Student: How does a binder grip a surface where greasy side chains lie among charges of both signs? That is the problem at this site on a lytic murein transglycosylase from an unclassified Synergistota bacterium, and the binder is a nanobody.

The target sequence, possibly one domain of the protein, is: METALVQAAAFWKYSIKYSAPIDLVIAVAQTESRFDPGARSPAGAAGVMQVMWRVHSGLLLANGIMDEAQLHDPELGIAAGSLLLSRYLRAEGDVKTALGRYFGGSPTVYWKRVSRNLEWLHRADIVPRLAP

The starting nanobody is: DVQLQASGGGSVQAGGSLRLSCVASQNGVRFLEAGWYRQVPGSQRERVALIFSTFINYAGSVEGRFTISRDNAKNSIYLQMNNLKPEDSAVYYCRAANLDDYWGQGTQVTVSS

Tutor: It has to cover nonpolar surface while leaving charged groups with water or a suitable partner. Every structure and outcome here is computed by a model that judges the interface, and none is measured in a lab. Numbering runs sequentially along each chain, with no antibody scheme.

At the start, the binder's CDR2 loop sets F52 against the target's L24, V95, W111 and L118, and F55 against its P21, L89 and G93. CDR1 and CDR3 meet the target helix bearing W111, while the binder's framework residue R47 reaches the target's E92, G93 and D94. Each mutant is compared with the reference, meaning the best design so far.

Student: What does L99E do? The binder's L99, in CDR3, rests against the target's K112 and R116.

Tutor: Computed binding goes up, and this mutant becomes the reference. E99 still lies along K112 and now forms salt bridges with K112 and R116. Leucine can only touch the carbon stems of these basic residues, so the gain probably comes from answering their charges as well.

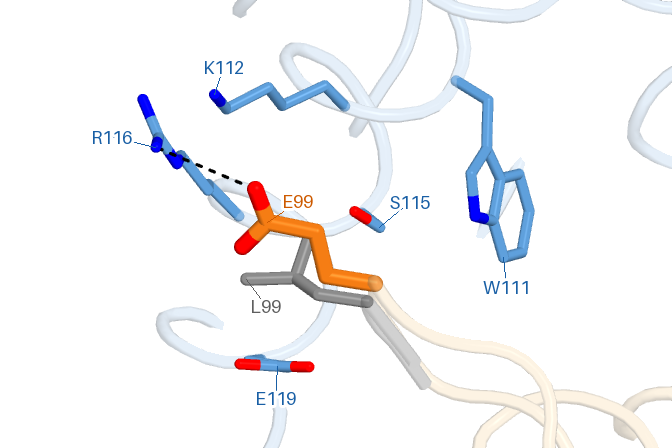
L99E is shown with the old side chain in gray, the new one in orange, and target residues including K112 and R116 in blue. Each close-up shows one of several predicted models, with close polar atoms joined by dashes; the text goes by what most predictions agree on, which may be fewer bonds.

Student: And E99R, replacing the glutamate that pairs with the target's K112 and R116?

Tutor: The modelled interaction gets much weaker, so E99 stays. R99 lies against the target's S115 and E119 and forms a salt bridge with the latter. That apparently cannot make up for losing the earlier pairings and bringing a positive charge to a basic patch.

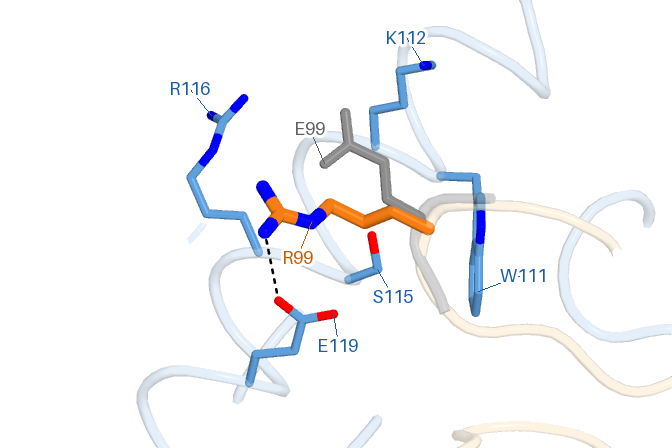
E99R is shown with the target's K112, S115, R116 and E119.

Student: In CDR1, the binder's L32 touches the target's W111, S115, L118 and E119. How does L32P fare?

Tutor: It is disfavored by the calculation and dropped. P32 reaches only L118. Proline's compact ring probably covers too little of the helix face that leucine spans.

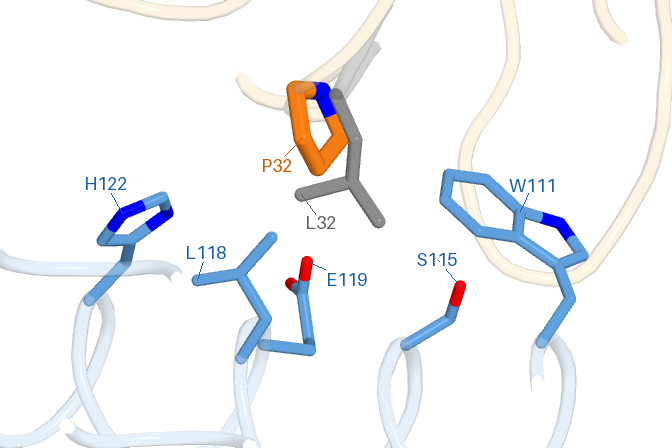
L32P is shown with the target's W111, S115, L118 and E119.

Student: What about F52V/E99R? In the reference, the binder's F52 sits among the target's P21, L24, V95, W111 and L118, and E99 pairs with the basic patch.

Tutor: Computed binding falls steeply, and the reference stands. The model cannot place this mutant reliably, so there are no new contacts to read. Valine may underfill the nonpolar site, but E99R is very costly by itself, and the share due to F52V is unknown.

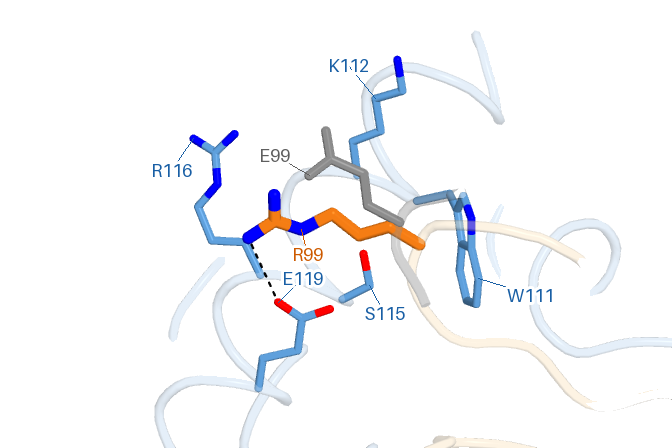
The E99R change of this pair is shown with the target's K112, R116 and E119.

Student: L50T/S53T alters CDR2. The binder's L50 leans on the target's D94, while S53 touches the target's P21 and hydrogen-bonds to its D23. What follows?

Tutor: The calculation strongly disfavors the pair, and neither change is kept. T50 stays against D94 and hydrogen-bonds to the backbone of the target's G93, while T53 only grazes the target's D23 and H122. The salt bridge to D94 passes from the binder's R47 to its R95. The binder's F52 also loses the target's W111, and F55 trades the target's L89 for A20. This suggests a shift that unsettles the aromatic contacts, though neither change can be singled out.

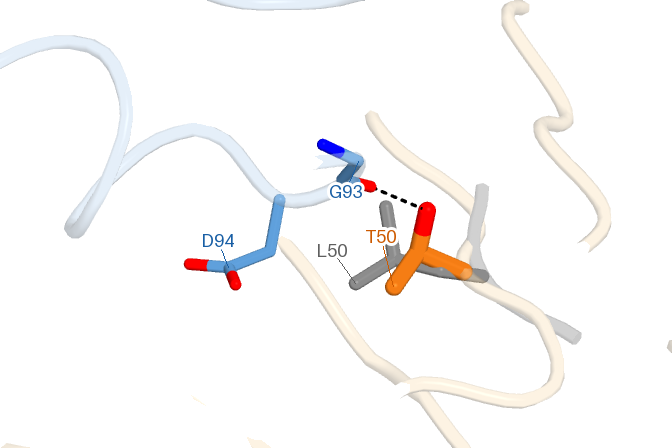
L50T is shown with the target's G93 and D94.

Student: And F52H/F55V? The binder's F52 occupies the nonpolar site around the target's L24 and W111, and F55 lies against the target's P21, L89, R90 and G93.

Tutor: The modelled interaction is far weaker, so both phenylalanines stay. No dependable bound arrangement emerges. Histidine is more polar and valine smaller, so lost nonpolar packing is a reasonable guess, but their effects cannot be separated.

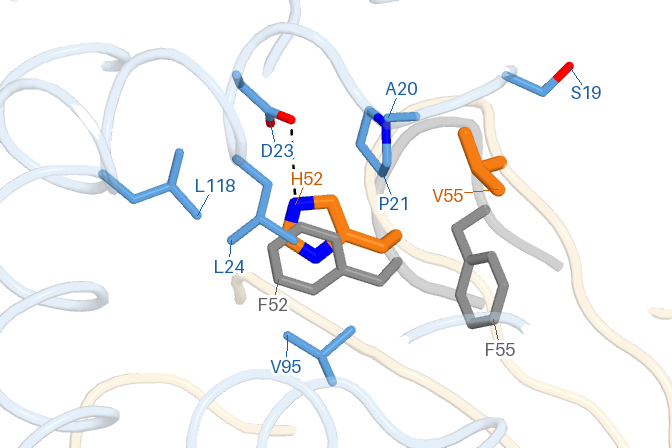
F52H/F55V is shown with target residues including P21, L24, V95 and L118.

Student: What happens with A34L/E99R? The binder's A34, in CDR1, has no consistent contact with the target, and E99 pairs with the target's K112 and R116.

Tutor: There is a large drop in computed binding, and the mutant is set aside. L34 makes no lasting contact either. R99 touches the target's E119 and sits near the like charge of its R116. The charge reversal could account for the loss, so this says little about A34L.

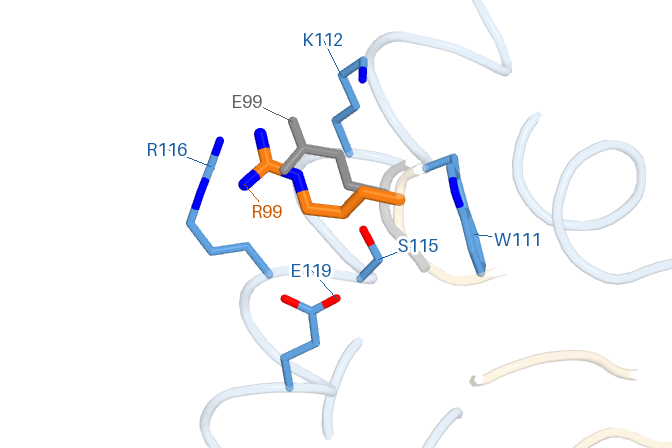
The E99R change of A34L/E99R is shown with the target's K112, R116 and E119.

Student: What about L50V alone, where the binder's leucine rests on the target's D94?

Tutor: The calculation favors it, and V50 joins E99 in the reference. Valine still touches D94. The binder's E33 now also lies against D94, and its D101 forms a salt bridge with the target's K96, although R47 loses its bridge to D94. A shorter nonpolar side chain may let the surrounding surfaces settle together better.

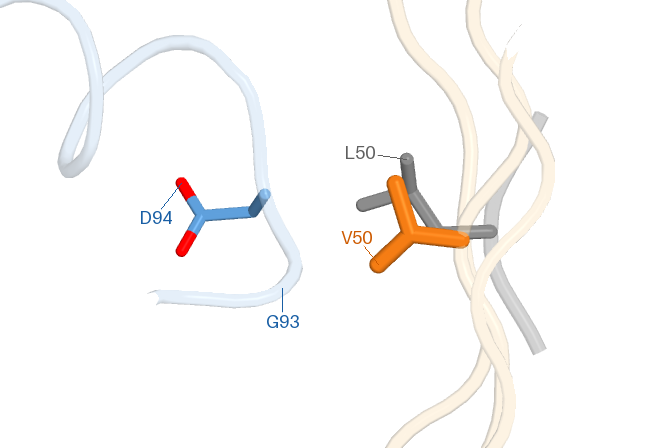
L50V is shown with the target's G93 and D94.

Student: The binder's F55 now touches the target's P21, L89 and G93. What does F55Y do?

Tutor: Computed binding is about the same, so F55 remains. Tyrosine keeps those contacts, adds the target's V95, and hydrogen-bonds to the backbone of L89 and G93. Polar groups must give up water to make such bonds, which may cancel the benefit.

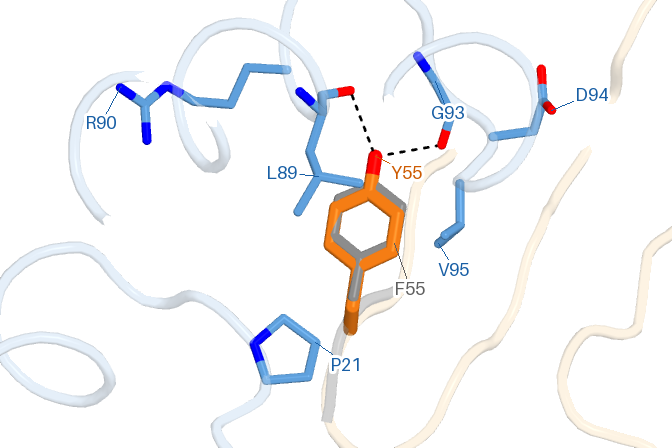
F55Y is shown with target residues including P21, L89, G93 and V95.

Student: And R95G? The binder's R95, in CDR3, only brushes the target's K96.

Tutor: The modelled interaction gets much weaker, and R95 is retained. G95 has no persistent contact with the target, but losing so faint a touch does not explain the result. Arginine might support the shape of CDR3, which flexible glycine could loosen.

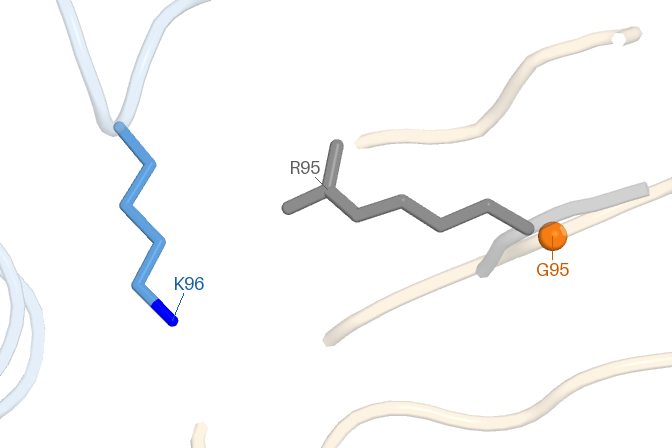
R95G is shown with the target's K96.

Student: How about L32M/A97L? The binder's L32 lies on the target's W111, S115 and L118, and its A97, in CDR3, scarcely reaches W111.

Tutor: Computed binding goes up, and both changes enter the reference. M32 touches the target's W111, L118 and E119, while L97 fits against its K96 and W111. The binder's E33 gains a hydrogen bond to the backbone of K96. Against that, the binder's R95 comes near the positive charge of K96, and S53 loses its hydrogen bond to the target's D23. Fuller packing around W111 is a plausible reason for the gain, but the credit belongs to the pair.

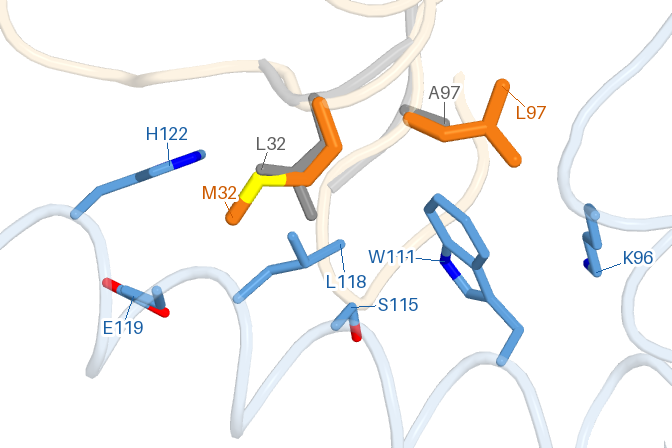
L32M/A97L is shown with target residues including K96, W111, L118 and E119.

Student: With the binder's R95 near the target's K96, what does R95K do?

Tutor: It is disfavored by the calculation, so arginine stays. K95 makes no regular contact with the target. The binder's E33 loses its bond to the K96 backbone and F55 loses the target's V95, though E99 gains a backbone hydrogen bond with the target's W111. Since both lysine and glycine fall short, arginine's shape or hydrogen bonding may matter beyond its charge.

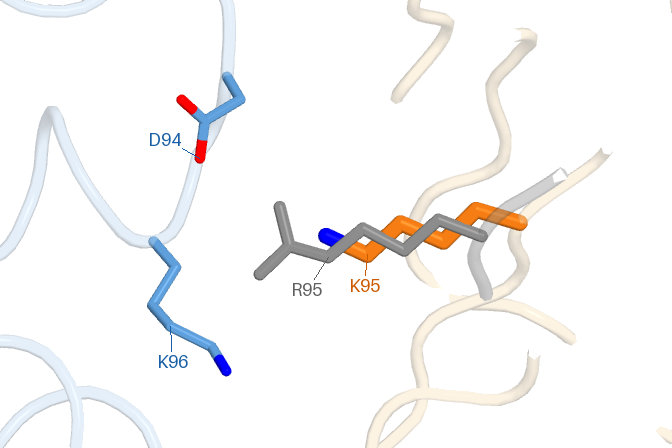
R95K is shown with the target's D94 and K96.

Student: What about F55W? In this reference, the binder's F55 meets the target's P21, L89, R90, G93 and V95.

Tutor: The modelled interaction is essentially unchanged, and F55 is kept. W55 covers much the same surface, with the target's D94 in place of R90. Hydrogen bonds appear from the binder's R30 and S53 to the target's H122 and D23, respectively. Together with tyrosine, this suggests that the site accepts various aromatic rings without rewarding extra size.

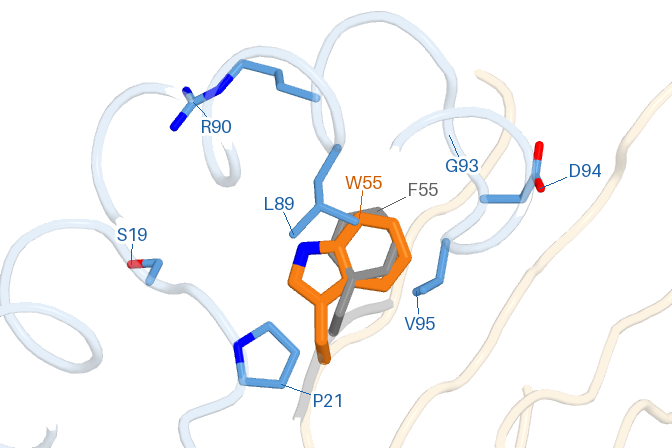
F55W is shown with target residues including P21, L89, R90, D94 and V95.

Student: And M32L/F52R? The binder's M32 touches the target's W111, L118 and E119, and F52 contacts the target's P21, L24, V95, W111 and L118.

Tutor: Computed binding goes down sharply, and the reference holds. The mutant's placement is too uncertain to assign contacts. Leucine at 32 is compatible with the earlier references, so suspicion falls on putting a charged arginine into a nonpolar site, although that change is not isolated.

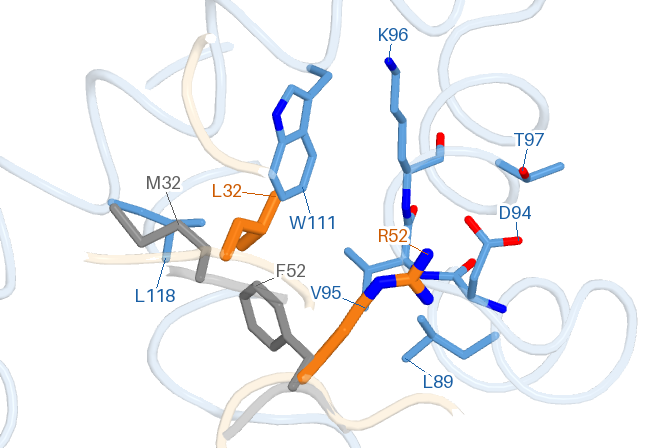
M32L/F52R is laid onto the reference's pose, with target residues including V95, W111 and L118.

Student: What does V50S do, given that the binder's V50 rests on the target's D94?

Tutor: The calculation heavily disfavors it, and valine stays. S50 hydrogen-bonds to the backbone of the target's G93 but no longer lies against D94. The binder's S53 regains its bond to the target's D23, while E33 loses the target's K96 backbone and F55 loses its hold on the target's V95. Threonine makes the same G93 bond in L50T/S53T, so nonpolar contact seems to serve better here than a hydroxyl.

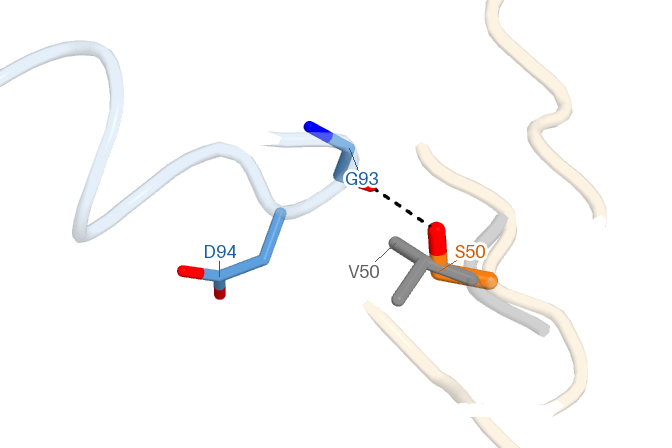
V50S is shown with the target's G93 and D94.

Student: The binder's L97 sits against the target's K96 and W111. How does L97F fare?

Tutor: The modelled interaction becomes far weaker, so L97 remains. F97 touches the same residues, but the binder's M32 loses the target's W111, L118 and E119. New contacts from the binder's F31 to the target's H122, and from S53 to the target's D23, do not compensate. The larger ring probably crowds M32 off the helix.

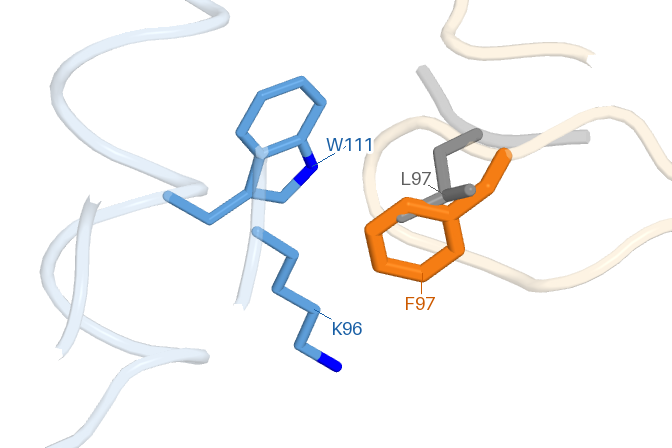
L97F is shown with the target's K96 and W111.

Student: Which design comes out best overall?

Tutor: The one carrying L32M/L50V/A97L/L99E. Its computed binding is far above that of the start, and its interface is predicted with confidence, though whether it really binds is unknown.

Its sequence is: DVQLQASGGGSVQAGGSLRLSCVASQNGVRFMEAGWYRQVPGSQRERVAVIFSTFINYAGSVEGRFTISRDNAKNSIYLQMNNLKPEDSAVYYCRALNEDDYWGQGTQVTVSS

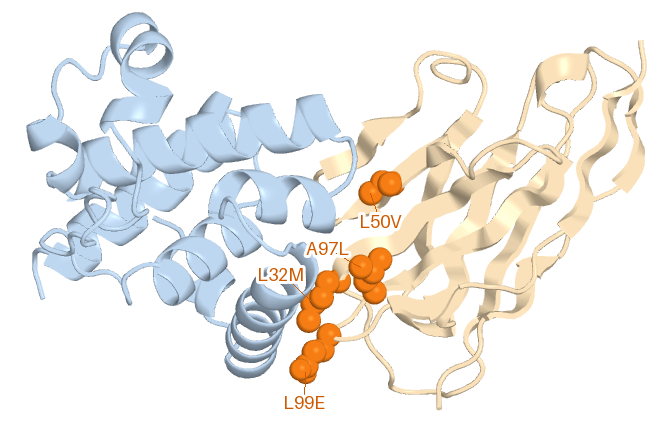
The whole final complex is shown with the target in pale blue, the binder in pale orange, and the side chains of L32M/L50V/A97L/L99E as orange spheres.

Student: So what does this target want from a binder?

Tutor: The predictions favor a nonpolar center with matched charges at its edge. The binder's F52 fills the site formed by the target's P21, L24, V95, W111 and L118, although the evidence for keeping it comes only from paired changes. At binder position 55, phenylalanine, tyrosine and tryptophan do about equally well. The binder's M32 and L97 together cover the target's W111, and a small nonpolar valine suits position 50. At the edge, glutamate at 99 complements the target's K112 and R116, and the binder's D101 pairs with the target's K96. Arginine is preferred at binder position 95, for reasons the contacts leave unclear.

On the binder, the predictions argue against arginine at 99, proline at 32, serine at 50, phenylalanine at 97, and glycine or lysine at 95. Less directly, they also disfavor small, polar or charged residues at 52. An added hydrogen bond or salt bridge is no sure gain in computed binding, especially when it comes at the cost of existing packing.